Nanobody substitutions against a tapeworm dynein light chain

The target was a dynein light chain from Eucestoda, the true tapeworms. The site lay near its N-terminus, along a strand, a loop and the helix that follows.

Target sequence: MPHAKAYVKQADMLDQMQQEAVNHAYEALHCNTQYMDIAKHLRTHFDHCYGPSWSCVVGKDFGTSFAYEKKHLISFELKGYTFLLFRGA

Starting nanobody: DVQLVESGGGLVQPGGSLRLSCAASGFTFSSYNMGWFRQAPGKEREFIGAINPDGLLFYYAISERGRFTISRDNSKNTLYLQMNSLRPEDTAVYYCAAAVPGGGGPESASRYDYWGQGTLVTVSS

The two are predicted to dock like this:
């Protein structure tokens, strides 16, 4: 697997899940070209593995504010994109 | 016995650079999250950053502004901290720490099971 550095900006999430989020974000970037499709790829993977209701935002420069379920939030930079992945409260 | 031994501290001029090392023994280094903390006199211990076992996930305190770079060499059981553009307010004792992967944020000192004794960095004006 190509080695891509990820810079975790914020995490309230178990270490194993953080690694899985980054790994699948890398795959989502490889498989998709549109931001919405990249976000959907990652979010639906987490819905499948951990149950609904996950949400994902992908972009370069944005602000957010939201409530989330404890232990189910990560934000990170990967390959020049900012990812936000969380499970709704 | 688990040991973490920091080295590379010393006196440096403002604007200078230092590279800290943390030599680890007594545990499987490549299986642990590793972190750097610092403590200035009269202040609480402050999180600098952390790195996951395979060296691909990086965590930095918001205040670091990209001046510090964490790395690890699992073949040498060594953690590094490269510090650039040093300022007098960076004067502190610097500690490395190790945590079994699990829960909790890397910013919390209570997350870490093992600690070094620290190395002093002094940045003189």
């Amino acid at each position: 697997m190509p080695h891509a550095k990820a810079y975790v900006k914020q995490a309230d999430m178990l270490d194993q899940m953080q690694q899985e989020a980054v790994n699948h974000a890398y795959e989502a970037l490889h498989c998709n070209t549109q931001y919405m499709d990249i976000a959907k790829h990652l979010r639906t993977h987490f819905d499948h593995c951990y149950g609904p209701s996950w949400s994902c935002v992908v972009g370069k420069d944005f602000g957010t504010s939201f409530a989330y379920e404890k232990k189910h939030l990560i934000s990170f930079e990967l390959k020049g994109y900012t990812f936000l992945l969380f499970r709704g409260a | 016995d688990v040991q973490l031994v920091e080295s590379g501290g010393g006196l440096v001029q403002p604007g200078g650079s230092l590279r800290l090392s943390c030599a680890a023994s007594g545990f499987t280094f490549s299986s642990y999250n590793m972190g750097w903390f610092r403590q200035a006199p009269g202040k609480e211990r402050e999180f600098i950053g952390a790195i996951n076992p395979d060296g691909l996930l990086f965590y930095y305190a918001i205040s670091e502004r990209g001046r510090f770079t964490i790395s690890r060499d699992n073949s040498k059981n060594t953690l590094y901290l490269q510090m650039n553009s040093l300022r007098p307010e960076d004067t502190a004792v610097y500690y490395c720490a190790a945590a079994v992967p699990g829960g909790g944020g890397p910013e919390s000192a209570s997350r870490y099971d093992y600690w070094g004794q620290g190395t002093l960095v002094t940045v003189s004006s």

All structures and outcomes here were predicted by computation, and none was tested experimentally. Residues are numbered sequentially along each chain, not by an antibody scheme.

In the starting model, the binder's CDR2 ran alongside the target strand, with backbone hydrogen bonds from L56 and F58, while L57 and Y59 reached across to the helix. Binder N52 hydrogen-bonded to target Q19, and binder N33, G102 and R111 converged on target D15. Each mutant was made from and compared with the working design, the best up to that point.

1. With R111Y, in CDR3, predicted affinity was lower. The arginine had formed a salt bridge with target D15, which a neutral tyrosine cannot make. That loss was the likely cause, although the mutant could not be placed reliably on the target.

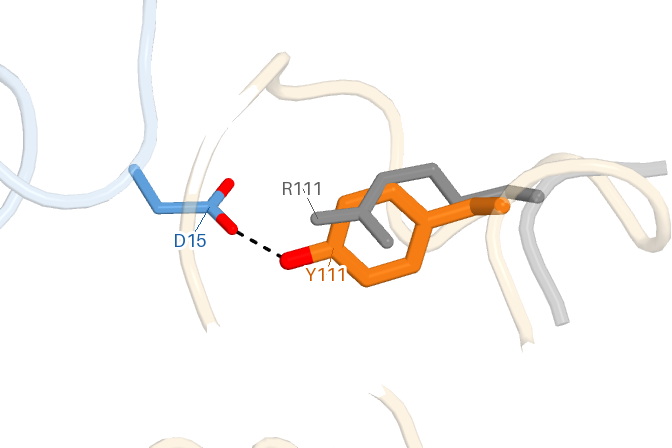
R111Y beside target D15, with the old side chain in gray, the new one in orange and the target in blue. These views use one predicted model apiece and draw its polar contacts as dashes; the discussion ignores those that don't recur across predictions.

2. Y59N+P101S underperformed by a wide margin in silico. In CDR2, Y59 had rested against target V8 and Q18 and hydrogen-bonded to Q18, while P101 in CDR3 only grazed target D15. The mutant had no dependable binding mode, and the effects of its substitutions could not be separated.

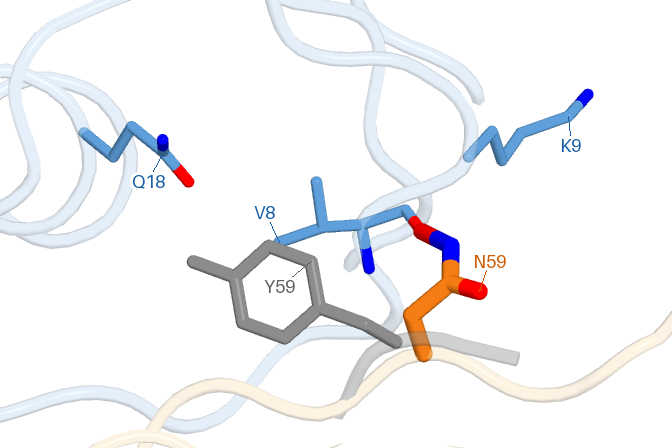
Y59N with target V8, K9 and Q18.

3. L57P+R111G was predicted to be severely damaging. L57 had nestled among target V8, Q18, Q19 and V22, and R111 had paired with target D15. Proline may have distorted CDR2 while glycine removed the charge, but the mutant's position was too uncertain to tell.

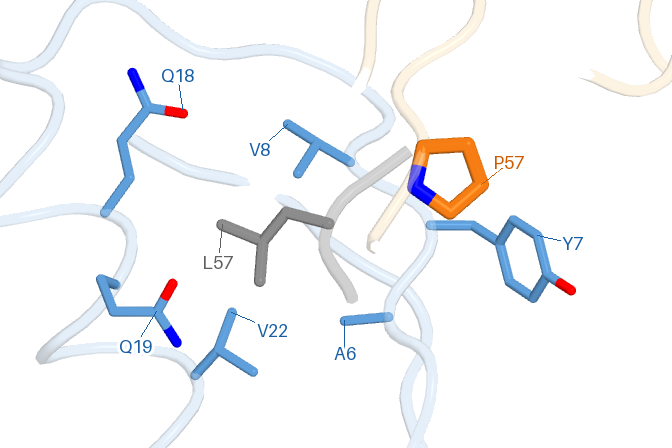
L57P laid onto the earlier design's pose, with target A6, Y7, V8, Q18, Q19 and V22.

4. Y59F lowered predicted affinity. Phenylalanine keeps the ring but lacks the hydroxyl, which suggested that the hydrogen bond to target Q18 mattered. No trustworthy pose was available to check this.

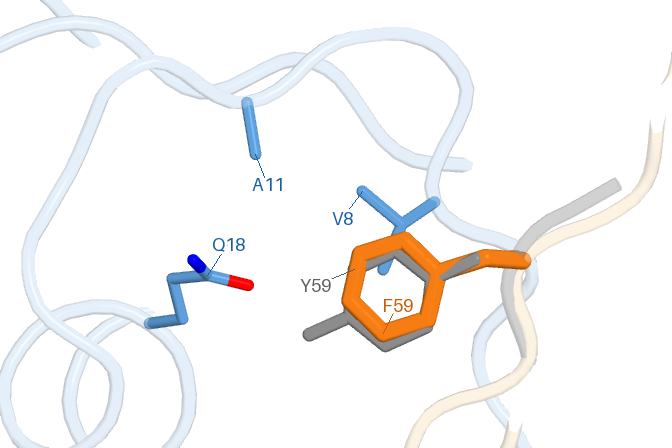
Y59F with target V8, A11 and Q18.

5. For L57K+G103A, predicted affinity was far lower, and the binding geometry was unresolved. Lysine would bring a charge to the leucine's place by nonpolar target V8 and V22. Alanine might also have constrained CDR3, where G103 had brushed target L14 and K71, so either substitution could have contributed.

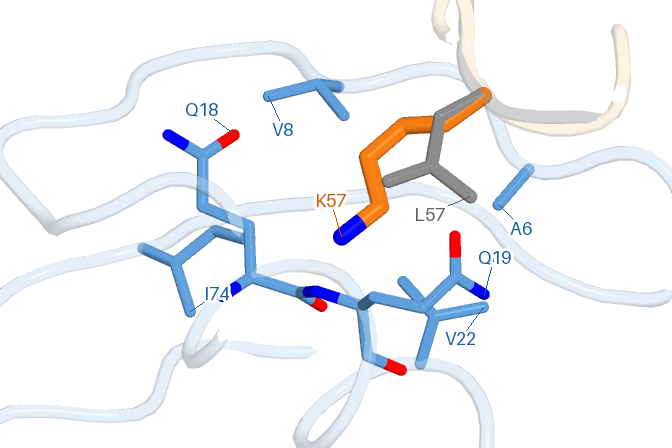
L57K laid onto the earlier design's pose, with target A6, V8, Q18, Q19, V22 and I74.

6. F58Y was predicted to be tolerated, with about the same result as the start, and was not kept. Like phenylalanine, tyrosine lay against target K5 and Y7 and made backbone hydrogen bonds with A6 and V8. It also leaned on target A6, binder R65 met target Y7, and a bond to the backbone of target D15 passed from binder G102 to G103. These changes brought no evident net benefit.

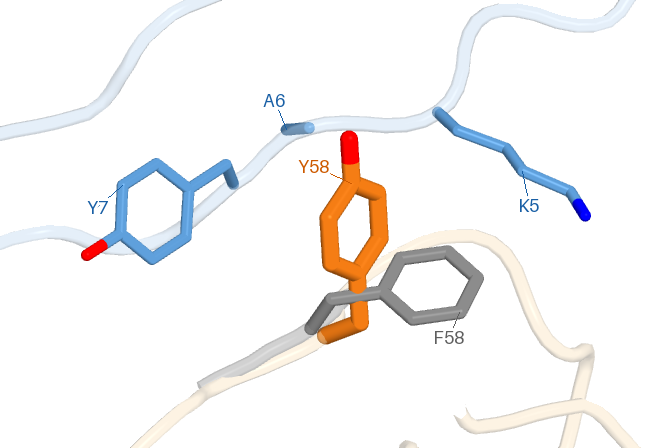
F58Y with target K5, A6 and Y7.

7. Y59S underperformed heavily in silico and gave no reliable pose. Serine has a hydroxyl but was probably too short to reach target V8 and Q18. Together with the milder loss from phenylalanine, this implied that the ring itself mattered.

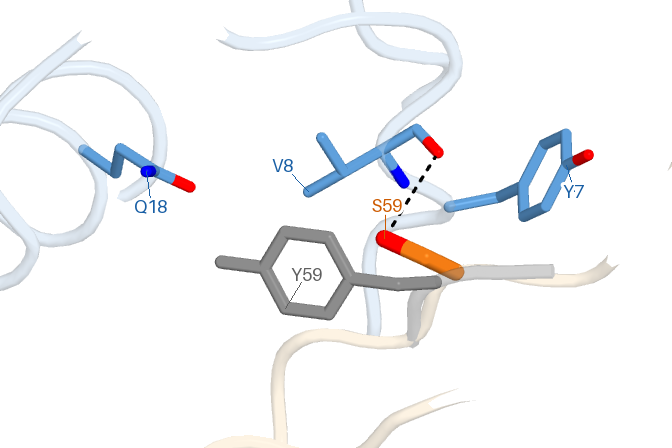
Y59S with target Y7, V8 and Q18.

8. With N33Y, in CDR1, the modelled interface improved, and this mutant became the working design. Asparagine had hydrogen-bonded to target D15, whereas tyrosine rested against it. In CDR3, G103 gained hydrogen bonding to D15, taking over the backbone-to-backbone link from G102. The broader side chain, the adjusted loop or both may have helped.

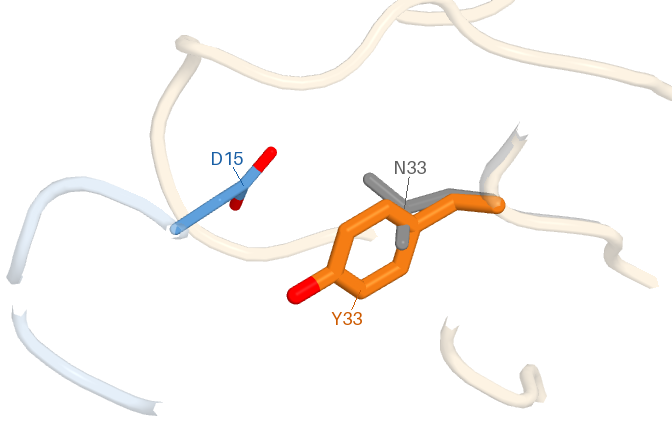
N33Y with target D15.

9. Y33D sent predicted affinity sharply lower. It replaced the ring lying against target D15 with a negative charge, so repulsion between the aspartates was a plausible cause, though the mutant's placement was uncertain.

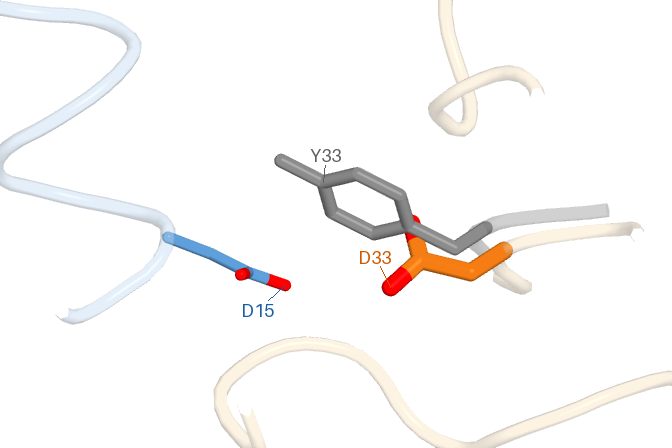
Y33D with target D15.

10. F58E+G102R underperformed in silico. E58 formed a salt bridge with target K5 and retained the backbone pairing and contact with target Y7, while R102 kept glycine's backbone hydrogen bond to target D15. Elsewhere in CDR3, P101 settled against D15 and G104 bonded to target M13 and Q18, but G103 lost its link to the D15 backbone. The new contacts evidently did not cover the cost, which could not be assigned to either substitution.

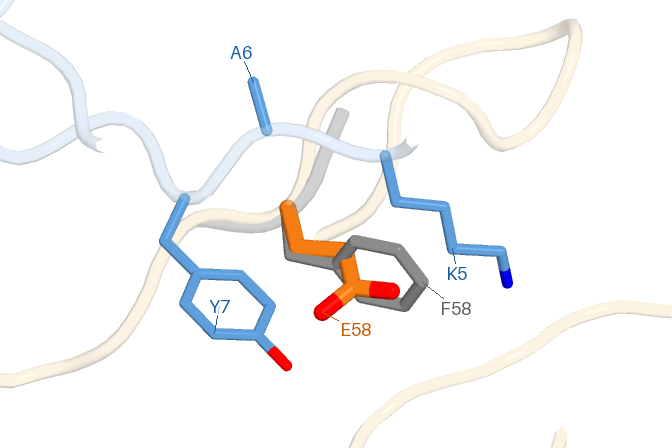
F58E with target K5, A6 and Y7.

11. When Y59F was made with Y33 present, the modelled interface deteriorated. The ring still touched target V8, but the packing and hydrogen bond with Q18 were gone, as was the bonding from binder G103 to target D15. The hydroxyl thus appeared useful in both backgrounds.

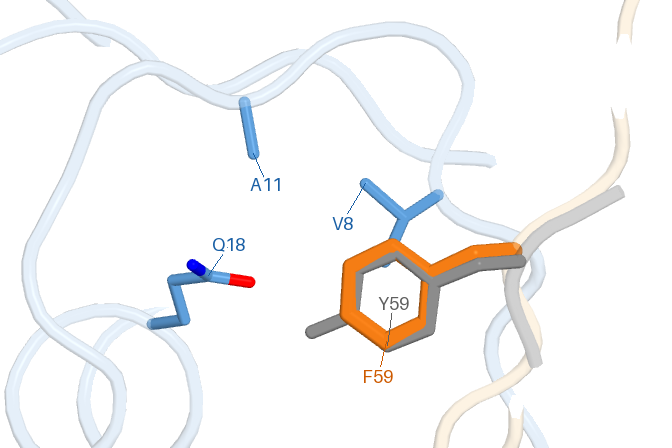
Y59F with target V8, A11 and Q18.

12. Y33N+D54T outperformed the working design in silico and replaced it. N33 regained its hydrogen bond to target D15, while binder G103 lost its bonds there. In CDR2, D54 had scarcely reached target Q19, but T54 hydrogen-bonded to it. This mutant differed from the start only by D54T, so threonine accounted for the gain over the start, probably because its hydroxyl suited the glutamine amide.

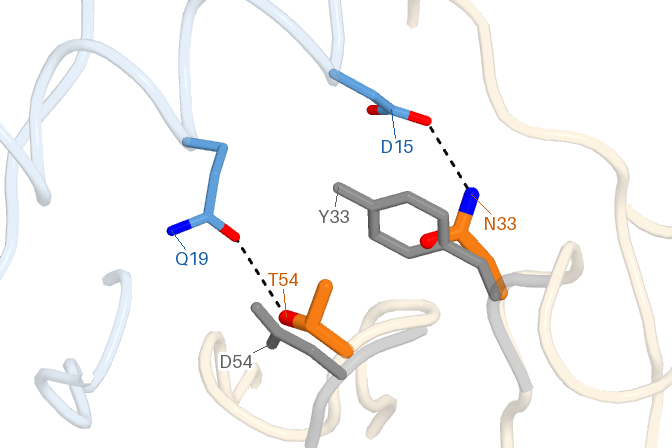
Y33N+D54T with target D15 and Q19.

13. R111S was predicted to be damaging. The salt bridge to target D15 disappeared, and serine found no lasting contact in its place. As with tyrosine, the result pointed to a need for a long, positively charged side chain.

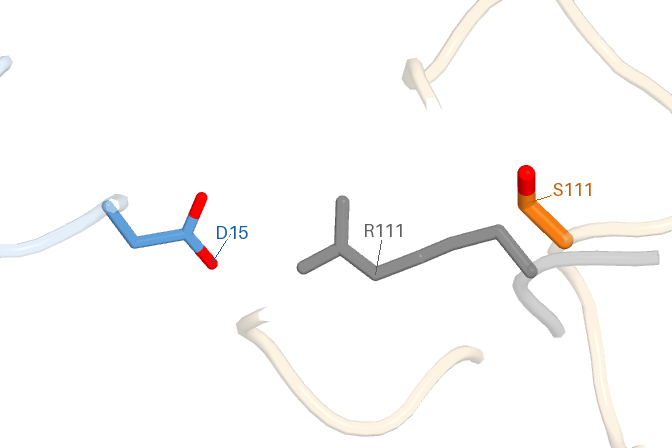
R111S with target D15.

14. Predicted affinity was lower with F58D. Aspartate kept the backbone pairing and made a salt bridge with target K5, but lost contact with target Y7. An aromatic ring spanning K5 and Y7 seemed to be worth more than a charge pair.

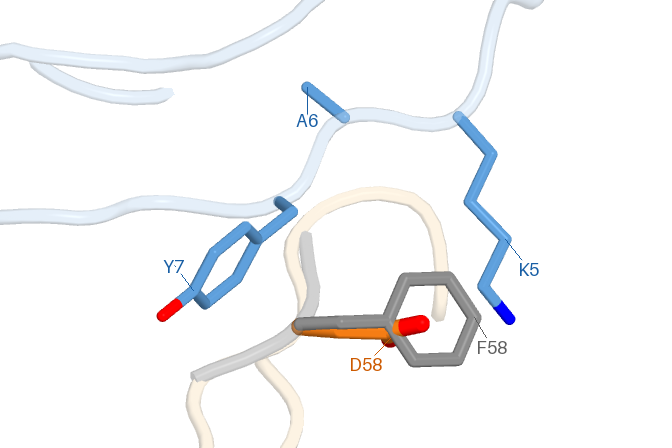
F58D with target K5, A6 and Y7.

15. V100G, in CDR3, gave higher predicted affinity and was carried forward alongside D54T. Valine had made no consistent target contact, and glycine only skimmed target D15, so the contacts did not explain the gain. Glycine may have let the loop settle more easily.

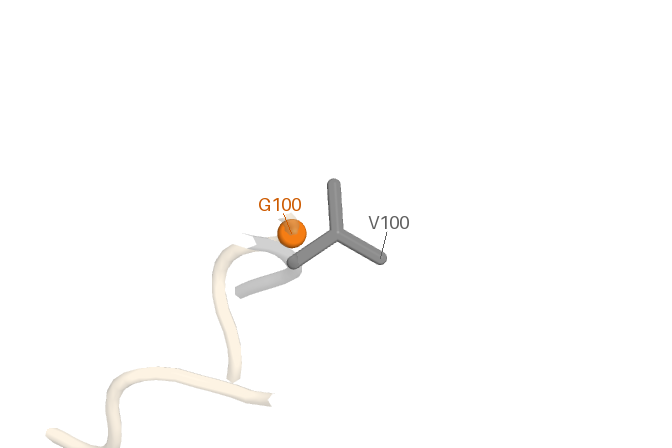
V100G, with no target residue close enough to be drawn.

16. The modelled interface deteriorated greatly with Y59K. Lysine still touched target V8, but hydrogen-bonded to the backbone of target K9 instead of to Q18. Binder L57 gained contact with target A6 while losing Q18 and Q19, and binder T54 lost its bond to Q19. Without the tyrosine, CDR2 apparently loosened its hold on the helix.

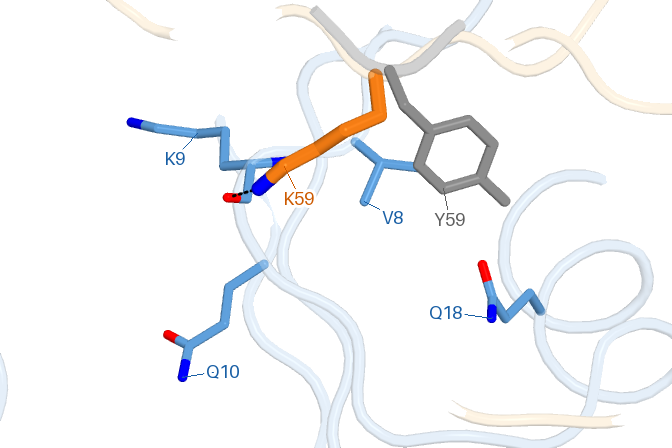
Y59K with target V8, K9, Q10 and Q18.

17. L56H, in CDR2, underperformed in silico. Like leucine, histidine sat against target H3 and made a backbone hydrogen bond with target A6. Its own contacts therefore offered no explanation, but binder T54 lost its bond to target Q19, perhaps because the loop shifted.

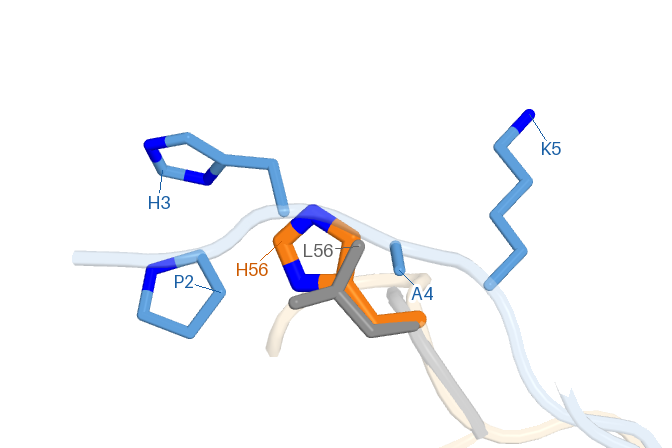
L56H with target P2, H3, A4 and K5.

The best design overall was mutant 15, which carried D54T+V100G relative to the start. It far outperformed the start in silico, and its interface was predicted with moderate confidence.

Final nanobody: DVQLVESGGGLVQPGGSLRLSCAASGFTFSSYNMGWFRQAPGKEREFIGAINPTGLLFYYAISERGRFTISRDNSKNTLYLQMNSLRPEDTAVYYCAAAGPGGGGPESASRYDYWGQGTLVTVSS

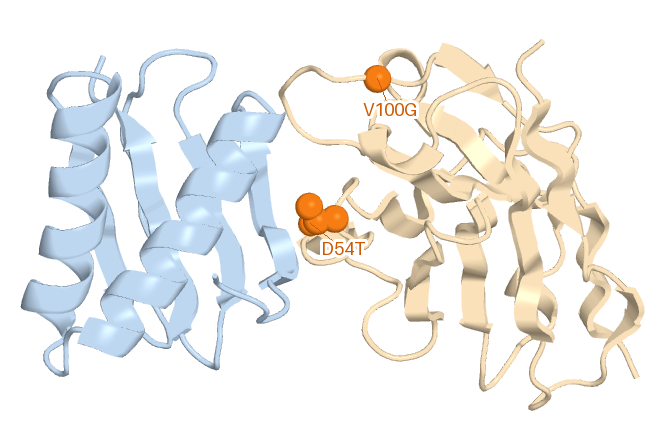
The final complex, with the target in pale blue, the binder in pale orange and the side chains that differ from the start as orange spheres.

Against this target, the predictions favored a CDR2 that paired its backbone with the strand at A6 and V8 while holding the helix with its side chains. That meant leucine at binder position 56 against target H3, leucine at 57 between strand and helix, and phenylalanine or tyrosine at 58 across target K5 and Y7. Tyrosine was preferred to every alternative tried at 59, apparently for both its ring against target V8 and its hydroxyl toward Q18. Small, neutral polar side chains, N52 and T54, supplied hydrogen bonds to target Q19.

Around target D15, the predictions favored arginine at binder position 111 and a neutral residue at 33. Tyrosine at 33 outperformed asparagine in the starting background but was not tried with T54. In CDR3, glycine was preferred to valine at 100, and the backbones of G102, G104 and G105 bonded to target D15, M13 and A11, respectively. The models argued against acidic residues at 33 or 58, histidine at 56, and giving up Y59 or R111. Proline and lysine at 57 also looked unfavorable, although each was tried only alongside another substitution.